Fitting antibody loops to a MoaD/ThiS family protein

This site on a MoaD/ThiS family protein from Actinomycetes poses a problem of mixed chemistry. Hydrophobic side chains sit on its strands beside charged ones, and the chain ends in a tail of prolines, phenylalanine, alanine and glycines. An antibody Fv has to cover such a surface without stranding polar groups away from water.

Target sequence: MADPHSISVRYFAAAADVSGCRSEVVAISPDNTLAELVAVLVGRYGPEMERVLSVSAFLVGDELTRDVSRASGSAVDILPPFAGG

Starting design: VH: QVQLVQSGAEVKKPGSSVKVSCKASGGTVSLSAASWVRQAPGQGLEWMGGILLLFDLVNYAQKFQGRVTITADESTSTAYMELSSLRSEDTAVYYCARLGLYLNLERFYYYLVMDIWGQGTTVTVSS VL: QSALTQPASVSASPGQSITISCTGTSSDVGSLDSASWYQQHPGKAPKLLIFDVSERASGVSHRFSGSKSGNTASLTISGLQAEDEADYYCASPIGRVVHVFGTGTKVTVL

Computed backbone of the complex, before any changes:
Amino acid sequence: MADPHSISVRYFAAAADVSGCRSEVVAISPDNTLAELVAVLVGRYGPEMERVLSVSAFLVGDELTRDVSRASGSAVDILPPFAGG
Amino acid sequence: QVQLVQSGAEVKKPGSSVKVSCKASGGTVSLSAASWVRQAPGQGLEWMGGILLLFDLVNYAQKFQGRVTITADESTSTAYMELSSLRSEDTAVYYCARLGLYLNLERFYYYLVMDIWGQGTTVTVSS
Amino acid sequence: QSALTQPASVSASPGQSITISCTGTSSDVGSLDSASWYQQHPGKAPKLLIFDVSERASGVSHRFSGSKSGNTASLTISGLQAEDEADYYCASPIGRVVHVFGTGTKVTVL
Repeated sequence: MADPHSISVRYFAAAADVSGCRSEVVAISPDNTLAELVAVLVGRYGPEMERVLSVSAFLVGDELTRDVSRASGSAVDILPPFAGG
Repeated sequence: QVQLVQSGAEVKKPGSSVKVSCKASGGTVSLSAASWVRQAPGQGLEWMGGILLLFDLVNYAQKFQGRVTITADESTSTAYMELSSLRSEDTAVYYCARLGLYLNLERFYYYLVMDIWGQGTTVTVSS
Repeated sequence: QSALTQPASVSASPGQSITISCTGTSSDVGSLDSASWYQQHPGKAPKLLIFDVSERASGVSHRFSGSKSGNTASLTISGLQAEDEADYYCASPIGRVVHVFGTGTKVTVL
């Protein structure tokens, strides 16, 4: 169920370690860019999150992207590189 | 159904190079993440290297460092592996495999899996 | 480059079950938490059977199951059939896009 005023975020690998949670809802519009979402998360979790997000890809629907200028959409997975192993 | 189709068999002399192609077809598949794996006669599978274009990431097994080059052309859904300075012990079947992205929602990590394989390309190096 | 250790061969009669082990020995061979298994018939390309330790790839028979205990992953084939005669490889990611394969196990159906 999409909320036009919020984005569902799931954190993987190092991003989950830094946030201390696997998922959360962020109260900004899905029309905001990924760059704007990143700014909110950096404000919430600080410089360690900034470092992780700077090297992460974002899964939005079926699209895996590093282009933070695009709209976030209603659900975003944060995927730092080099997970597993 | 997605398929990986590799270029045909090659017979090469020692000291030369070979470039094997691997094209994804069927459905809406991009080959932006791939591994190359070889198998010498009677031997096991040997990982040679892999590419993940989204992160500009290419890694090679140390054994092949300096002799192997792996590239991909996303517009044609084709990956390439070039092996130089060939020796007789490079005689093998060379496979490409797509690296599919999979999420683990119980432990919240992701990983890449060699989920689709090409038919293999036989390279024979003889004098 | 290190390999994961598998038995060289395993054999059984039709209808029996077999288990193939895959053991990592140190941190430089990676964790088996994301282990995968491949089947290879003679002259054919490998085929993914199991990923993420226990998840079956699409179209793979429920006779194939995967598990892990400690530093050992296992592939079990129940109700062994003639077409299961093949080579089997485990693999594990060891970072970035890097993978390591097991030494391979030949399964013979008696």

All structures and binding outcomes here are computational estimates, and none has been measured. Each mutant is compared with the working design, the best one so far. Numbering runs sequentially along each chain rather than by an antibody scheme. Binder residues carry VH or VL, and unprefixed residues belong to the target.

Problem: VH Leu57 in CDR-H2 has no steady target contact, while VH Leu103 in CDR-H3 rests against Phe12 and Leu79. Is VH L57F/L103V predicted to be the better binder?

Solution: No, it is predicted to be worse, and it cannot be placed reliably on the target. Valine may be too short to reach the hydrophobic strand residues, but either change could be responsible.

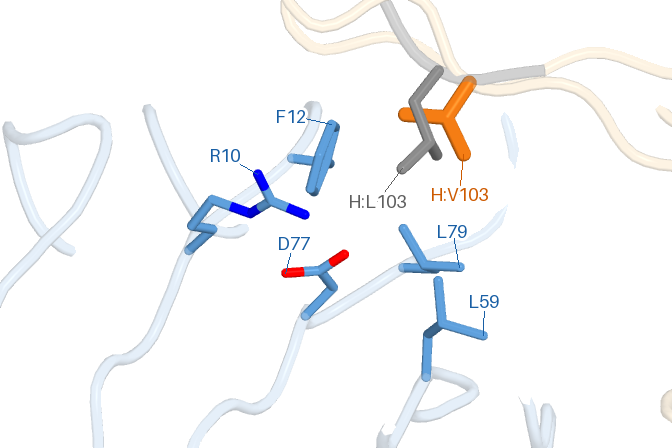
VH L103V near the target's Phe12, Leu59 and Leu79, with the old side chain gray, the new one orange and target residues blue. Each close-up shows one of several predicted models, with close polar atoms joined by dashes; the text goes by what most predictions agree on, which may be fewer bonds.

Problem: VH Phe108 in CDR-H3 lies against Arg10, Phe12 and Arg22, and its backbone hydrogen-bonds to that of Ala13. Is VH F108A enhancing, neutral or detrimental for affinity?

Solution: It is predicted to be enhancing, and this mutant becomes the working design. Alanine keeps the backbone bond and the Arg22 contact, while VH Leu105 now reaches Arg10. Removing the ring probably gives the loop room to settle.

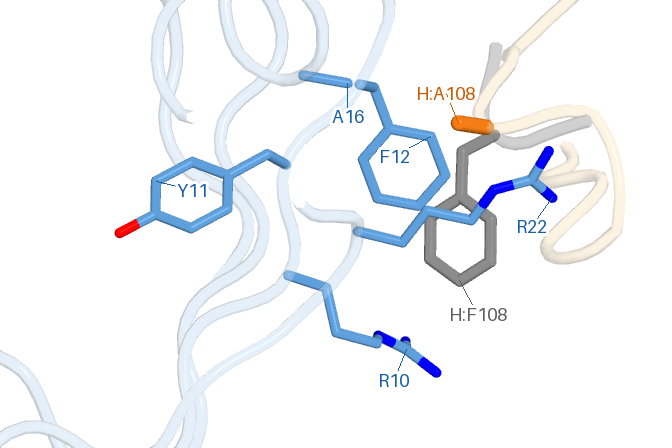
VH F108A beside the target's Arg10, Phe12 and Arg22.

Problem: VL Arg96 in CDR-L3 touches Pro81 in the target's tail. If we swap in VL R96W, does the binder hold on any differently?

Solution: Not really; predicted binding is about the same, so arginine stays. Tryptophan covers Phe82 as well as Pro81, but the cost of accommodating its large ring may offset the added contact.

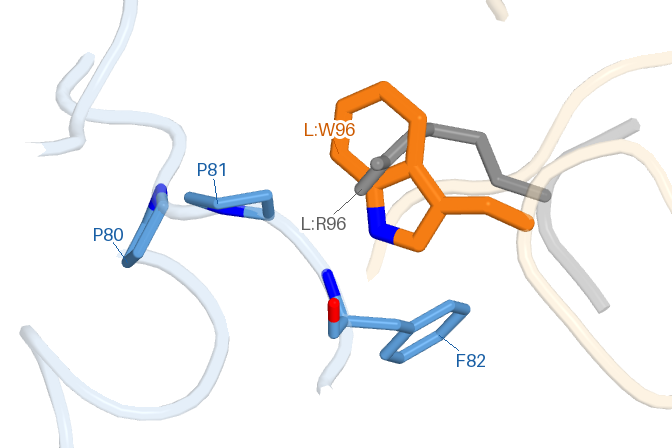
VL R96W with the target's Pro80, Pro81 and Phe82.

Problem: VH Asn59 in CDR-H2 makes no consistent contact, and VH Leu101 in CDR-H3 nestles against Leu64 and Leu79. Is VH N59Q/L101F a stronger binder than the working design, or a weaker one?

Solution: A far weaker one, by prediction. Glutamine also finds no steady partner, and phenylalanine meets the same leucines. The contacts do not explain the drop, and the effects of the two changes cannot be separated.

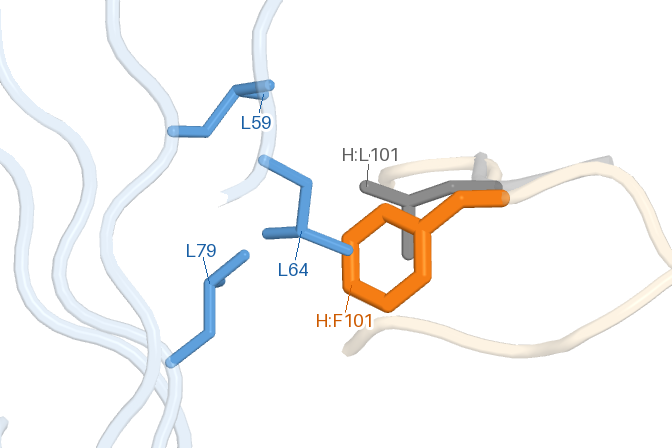
VH L101F among the target's Leu59, Leu64 and Leu79.

Problem: VH Glu106 in CDR-H3 makes a backbone hydrogen bond to Arg22. How does VH E106A affect the bound state?

Solution: The modelled bound state is destabilised. Alanine only grazes Arg22, and the hydrogen bond is gone. Glutamate's negative charge may help draw the arginine close enough for that bond to form.

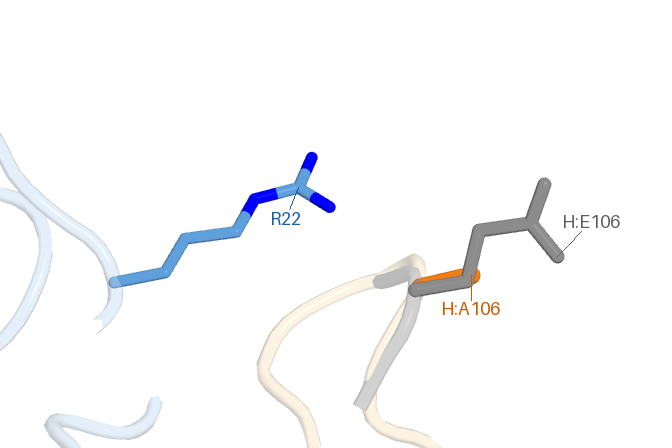
VH E106A next to the target's Arg22.

Problem: VH Leu101 contacts the strand residues Leu64 and Leu79. Is VH L101Y predicted to bind better?

Solution: No, it is predicted to bind worse. Tyrosine keeps Leu64 but loses Leu79, suggesting that a flat ring with a polar tip fits this aliphatic patch less well than leucine does.

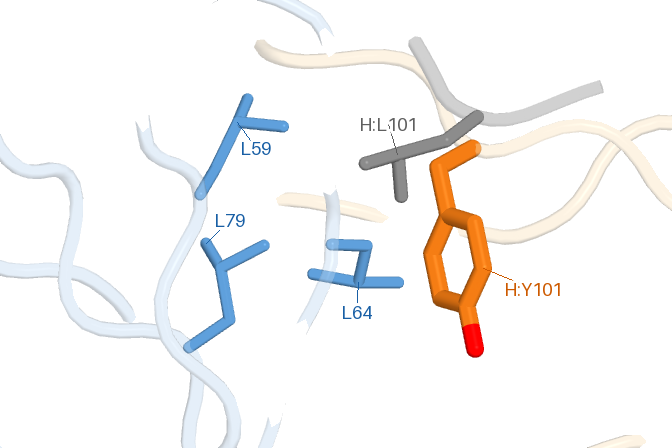
VH L101Y with the target's Leu59, Leu64 and Leu79.

Problem: VH Leu103 sits against Phe12 and Leu79. Would you class VH L103Y as enhancing, neutral or detrimental?

Solution: It is strongly detrimental to predicted affinity, and no dependable bound arrangement emerges. Tyrosine may be too long and rigid for the space that leucine fills.

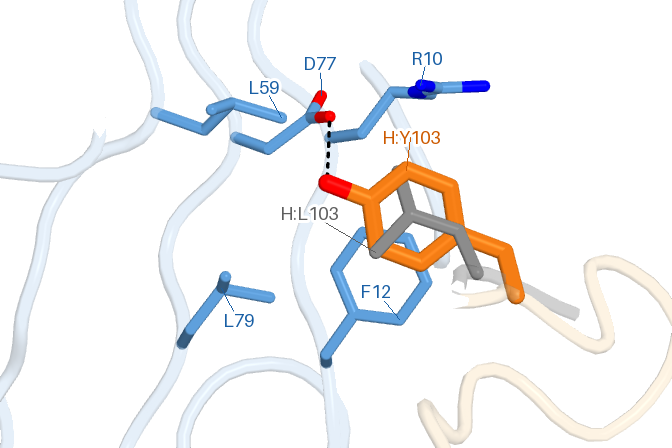
VH L103Y near the target's Phe12, Asp77 and Leu79.

Problem: VH Phe55 in CDR-H2 spreads across Ser56, Ala57, Arg66 and Pro81. Does VH F55P alter the binder's hold?

Solution: Yes, it is predicted to lose much of its hold, and its position on the target becomes uncertain. Proline cannot span the same surface, and its constrained backbone may also distort the loop.

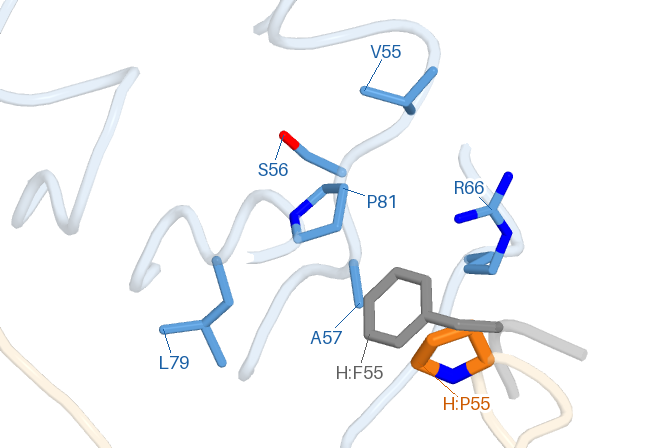
VH F55P beside the target's Ser56, Ala57, Arg66 and Pro81.

Problem: VH L103D puts aspartate where leucine meets Phe12 and Leu79. Does that make a stronger binder or a weaker one?

Solution: A much weaker one is predicted, with no trustworthy structure for the complex. Burying a charge against hydrophobic residues is probably costly, and nearby Asp77 may add repulsion.

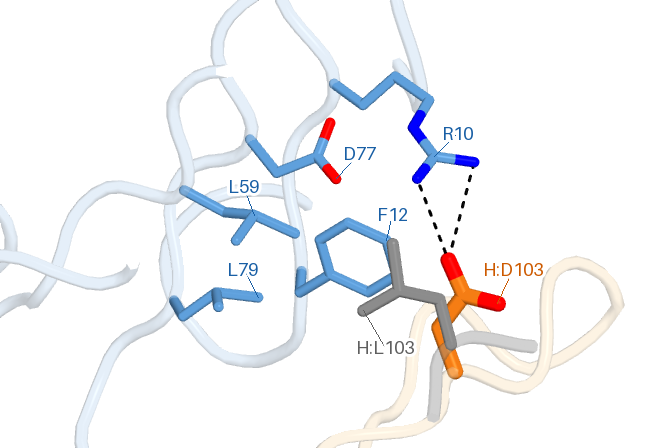
VH L103D with the target's Arg10, Phe12, Asp77 and Leu79.

Problem: VH Leu103 contacts Phe12 and Leu79, and VL Arg96 contacts Pro81. What does VH L103W/VL R96F do to the bound state?

Solution: The computed bound state is greatly destabilised, leaving the new contacts uncertain. Crowding by tryptophan would fit the tyrosine result at that position, although the VL change is not tested alone.

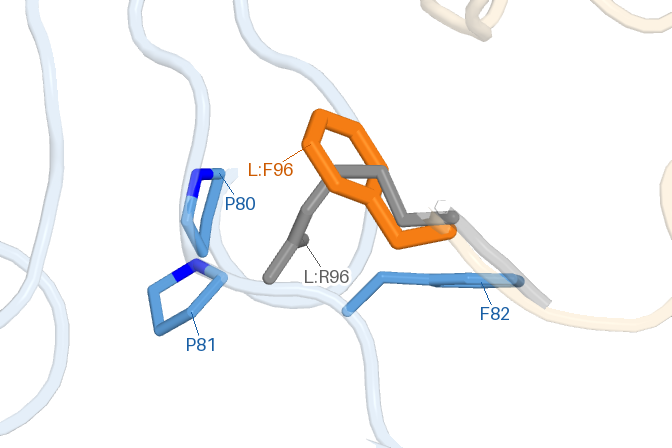
VL R96F near the target's Pro80, Pro81 and Phe82, with the mutant laid onto the working design's pose.

Problem: In CDR-H3, VH Leu101 touches Leu64 and Leu79, and VH Leu105 touches Arg10 and Phe12. Is VH L101Y/L105F expected to be the better binder?

Solution: No, it is expected to be worse. Tyrosine again loses Leu79, while phenylalanine keeps Arg10 but trades Phe12 for Arg22 and Ser23. Lost hydrophobic contact is a plausible cause, but VH L101Y is unfavorable alone, so the part played by VH L105F is unclear.

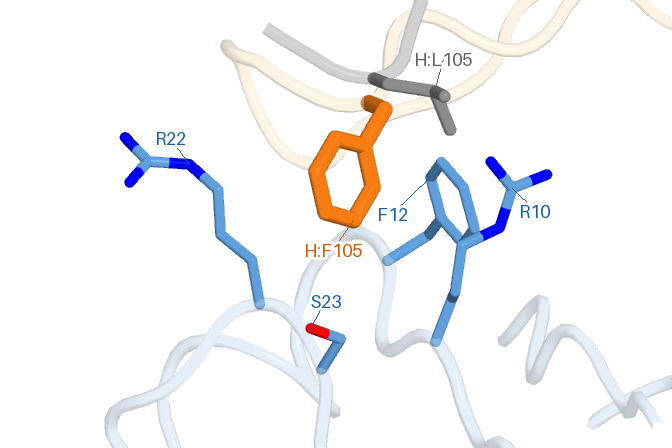
VH L105F among the target's Arg10, Phe12, Arg22 and Ser23.

Problem: VH Tyr110 in CDR-H3 lies on Leu79 and Pro80 and hydrogen-bonds to the Pro80 backbone. VL Gly95 in CDR-L3 just brushes Phe82. Is VH Y110P/VL G95F enhancing, neutral or detrimental?

Solution: Detrimental, according to the prediction. Proline meets Phe12 and Phe82 instead, without the hydrogen bond, and the new phenylalanine only skims Ala83 and Gly84. VH Leu52 gains Phe82, and VH Phe55 gains Pro80 and Phe82 while losing Arg66. These shifts may fail to replace the tyrosine's anchoring, though neither change is isolated.

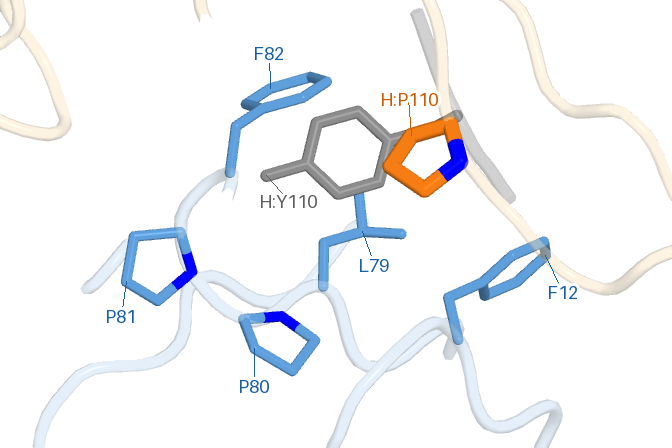
VH Y110P with the target's Phe12, Leu79, Pro80 and Phe82.

Problem: The ring of VH Phe55 covers Ser56, Ala57, Arg66 and Pro81. With VH F55V, does the binder hold on any differently?

Solution: Yes, its predicted hold weakens. Valine makes only glancing contact with Arg66. Together with the proline result, this suggests that the position needs reach as well as hydrophobicity.

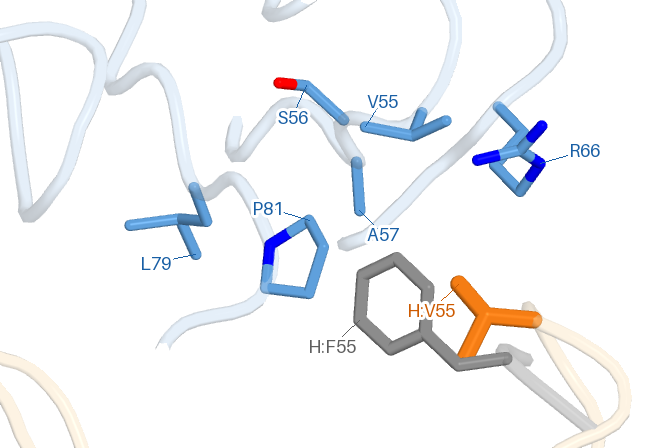
VH F55V near the target's Ser56, Ala57, Arg66 and Pro81.

Problem: VH Ala108 touches Arg22 and pairs backbone to backbone with Ala13. Which better describes VH A108N, stronger or weaker?

Solution: Weaker, as computed. Asparagine contacts Phe12 and Arg22 and hydrogen-bonds to the Tyr11 backbone, but the Ala13 bond disappears. Since alanine also outranks phenylalanine, a small side chain probably suits this close approach of the backbones.

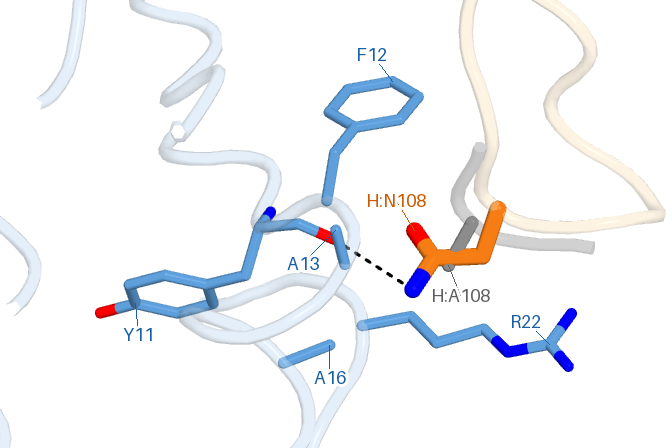
VH A108N beside the target's Tyr11, Phe12, Ala13 and Arg22.

Problem: VL Arg96 leans on Pro81. How would you characterise the impact of VL R96L on the bound state?

Solution: The modelled bound state is greatly stabilised, and the change joins VH F108A in the working design. Leucine contacts Pro81 and Phe82, and VL Ile94 gains a hydrogen bond between its backbone and that of Gly85. Tryptophan reaches the same side chains without benefit, so leucine's advantage may be a compact shape that lets the tail lie along CDR-L3.

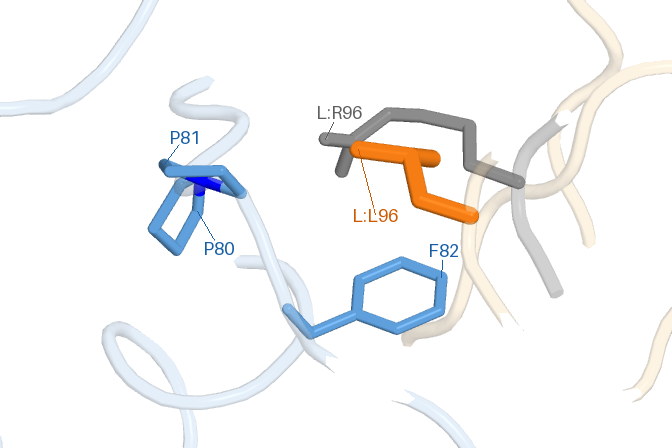
VL R96L with the target's Pro80, Pro81 and Phe82.

Problem: VH Leu54 in CDR-H2 contacts Ala57, Leu64 and Arg66, while VH Tyr109 in CDR-H3 hardly reaches Phe12. Is VH L54I/Y109S predicted to be the better binder?

Solution: Yes, it is predicted to be better, and both changes are kept. Isoleucine retains Leu64 and Arg66 and exchanges Ala57 for Thr65, while serine stays at the fringe of Phe12. A closer fit along the strand or the removal of a little-used ring could help, but neither can be credited alone.

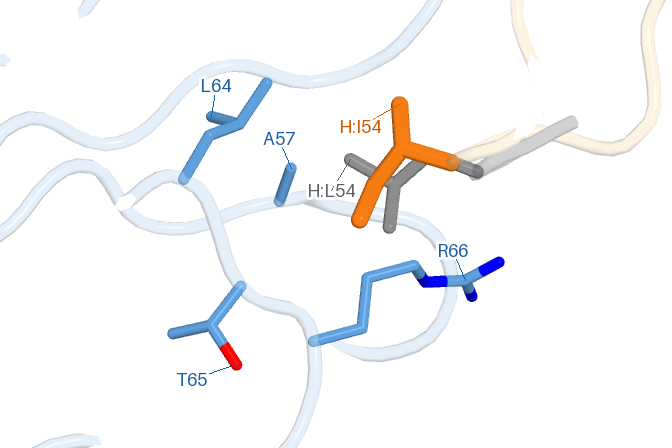
VH L54I beside the target's Ala57, Leu64, Thr65 and Arg66.

The best design of the series carries VH L54I/F108A/Y109S and VL R96L. It is predicted to bind far better than the start, and its interface is modelled with confidence.

Final design: VH: QVQLVQSGAEVKKPGSSVKVSCKASGGTVSLSAASWVRQAPGQGLEWMGGILLIFDLVNYAQKFQGRVTITADESTSTAYMELSSLRSEDTAVYYCARLGLYLNLERASYYLVMDIWGQGTTVTVSS VL: QSALTQPASVSASPGQSITISCTGTSSDVGSLDSASWYQQHPGKAPKLLIFDVSERASGVSHRFSGSKSGNTASLTISGLQAEDEADYYCASPIGLVVHVFGTGTKVTVL

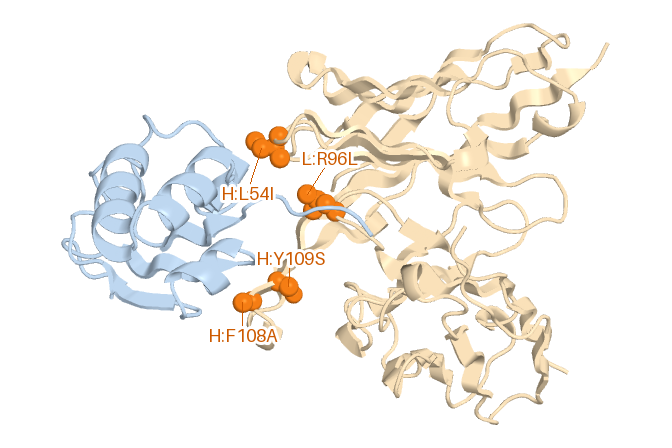
The whole final complex, with the target pale blue, the binder pale orange and side chains that differ from the start as orange spheres.

The predictions favor leucines over the target's hydrophobic strands: in the final complex, VH Leu101 lies on Leu59 and Leu79, VH Leu103 on Phe12, and VH Leu105 on Arg10 and Phe12. In CDR-H2 they favor the broad ring of VH Phe55 beside an aliphatic VH Ile54. The tail is best served by VH Tyr110, which bonds to the Pro80 backbone, and by the compact VL Leu96, which comes with pairing between VL Ile94 and Gly85. A small VH Ala108 and an acidic VH Glu106 appear to support the backbone bonds to Ala13 and Arg22, respectively.

The same predictions argue against replacing VH Leu101 with a ring, replacing VH Leu103 with a ring or a negative charge, shrinking VH Phe55, trimming VH Glu106 or enlarging VH Ala108. On this target, they favor hydrophobic side chains sized to fit, with room left for the backbones to meet.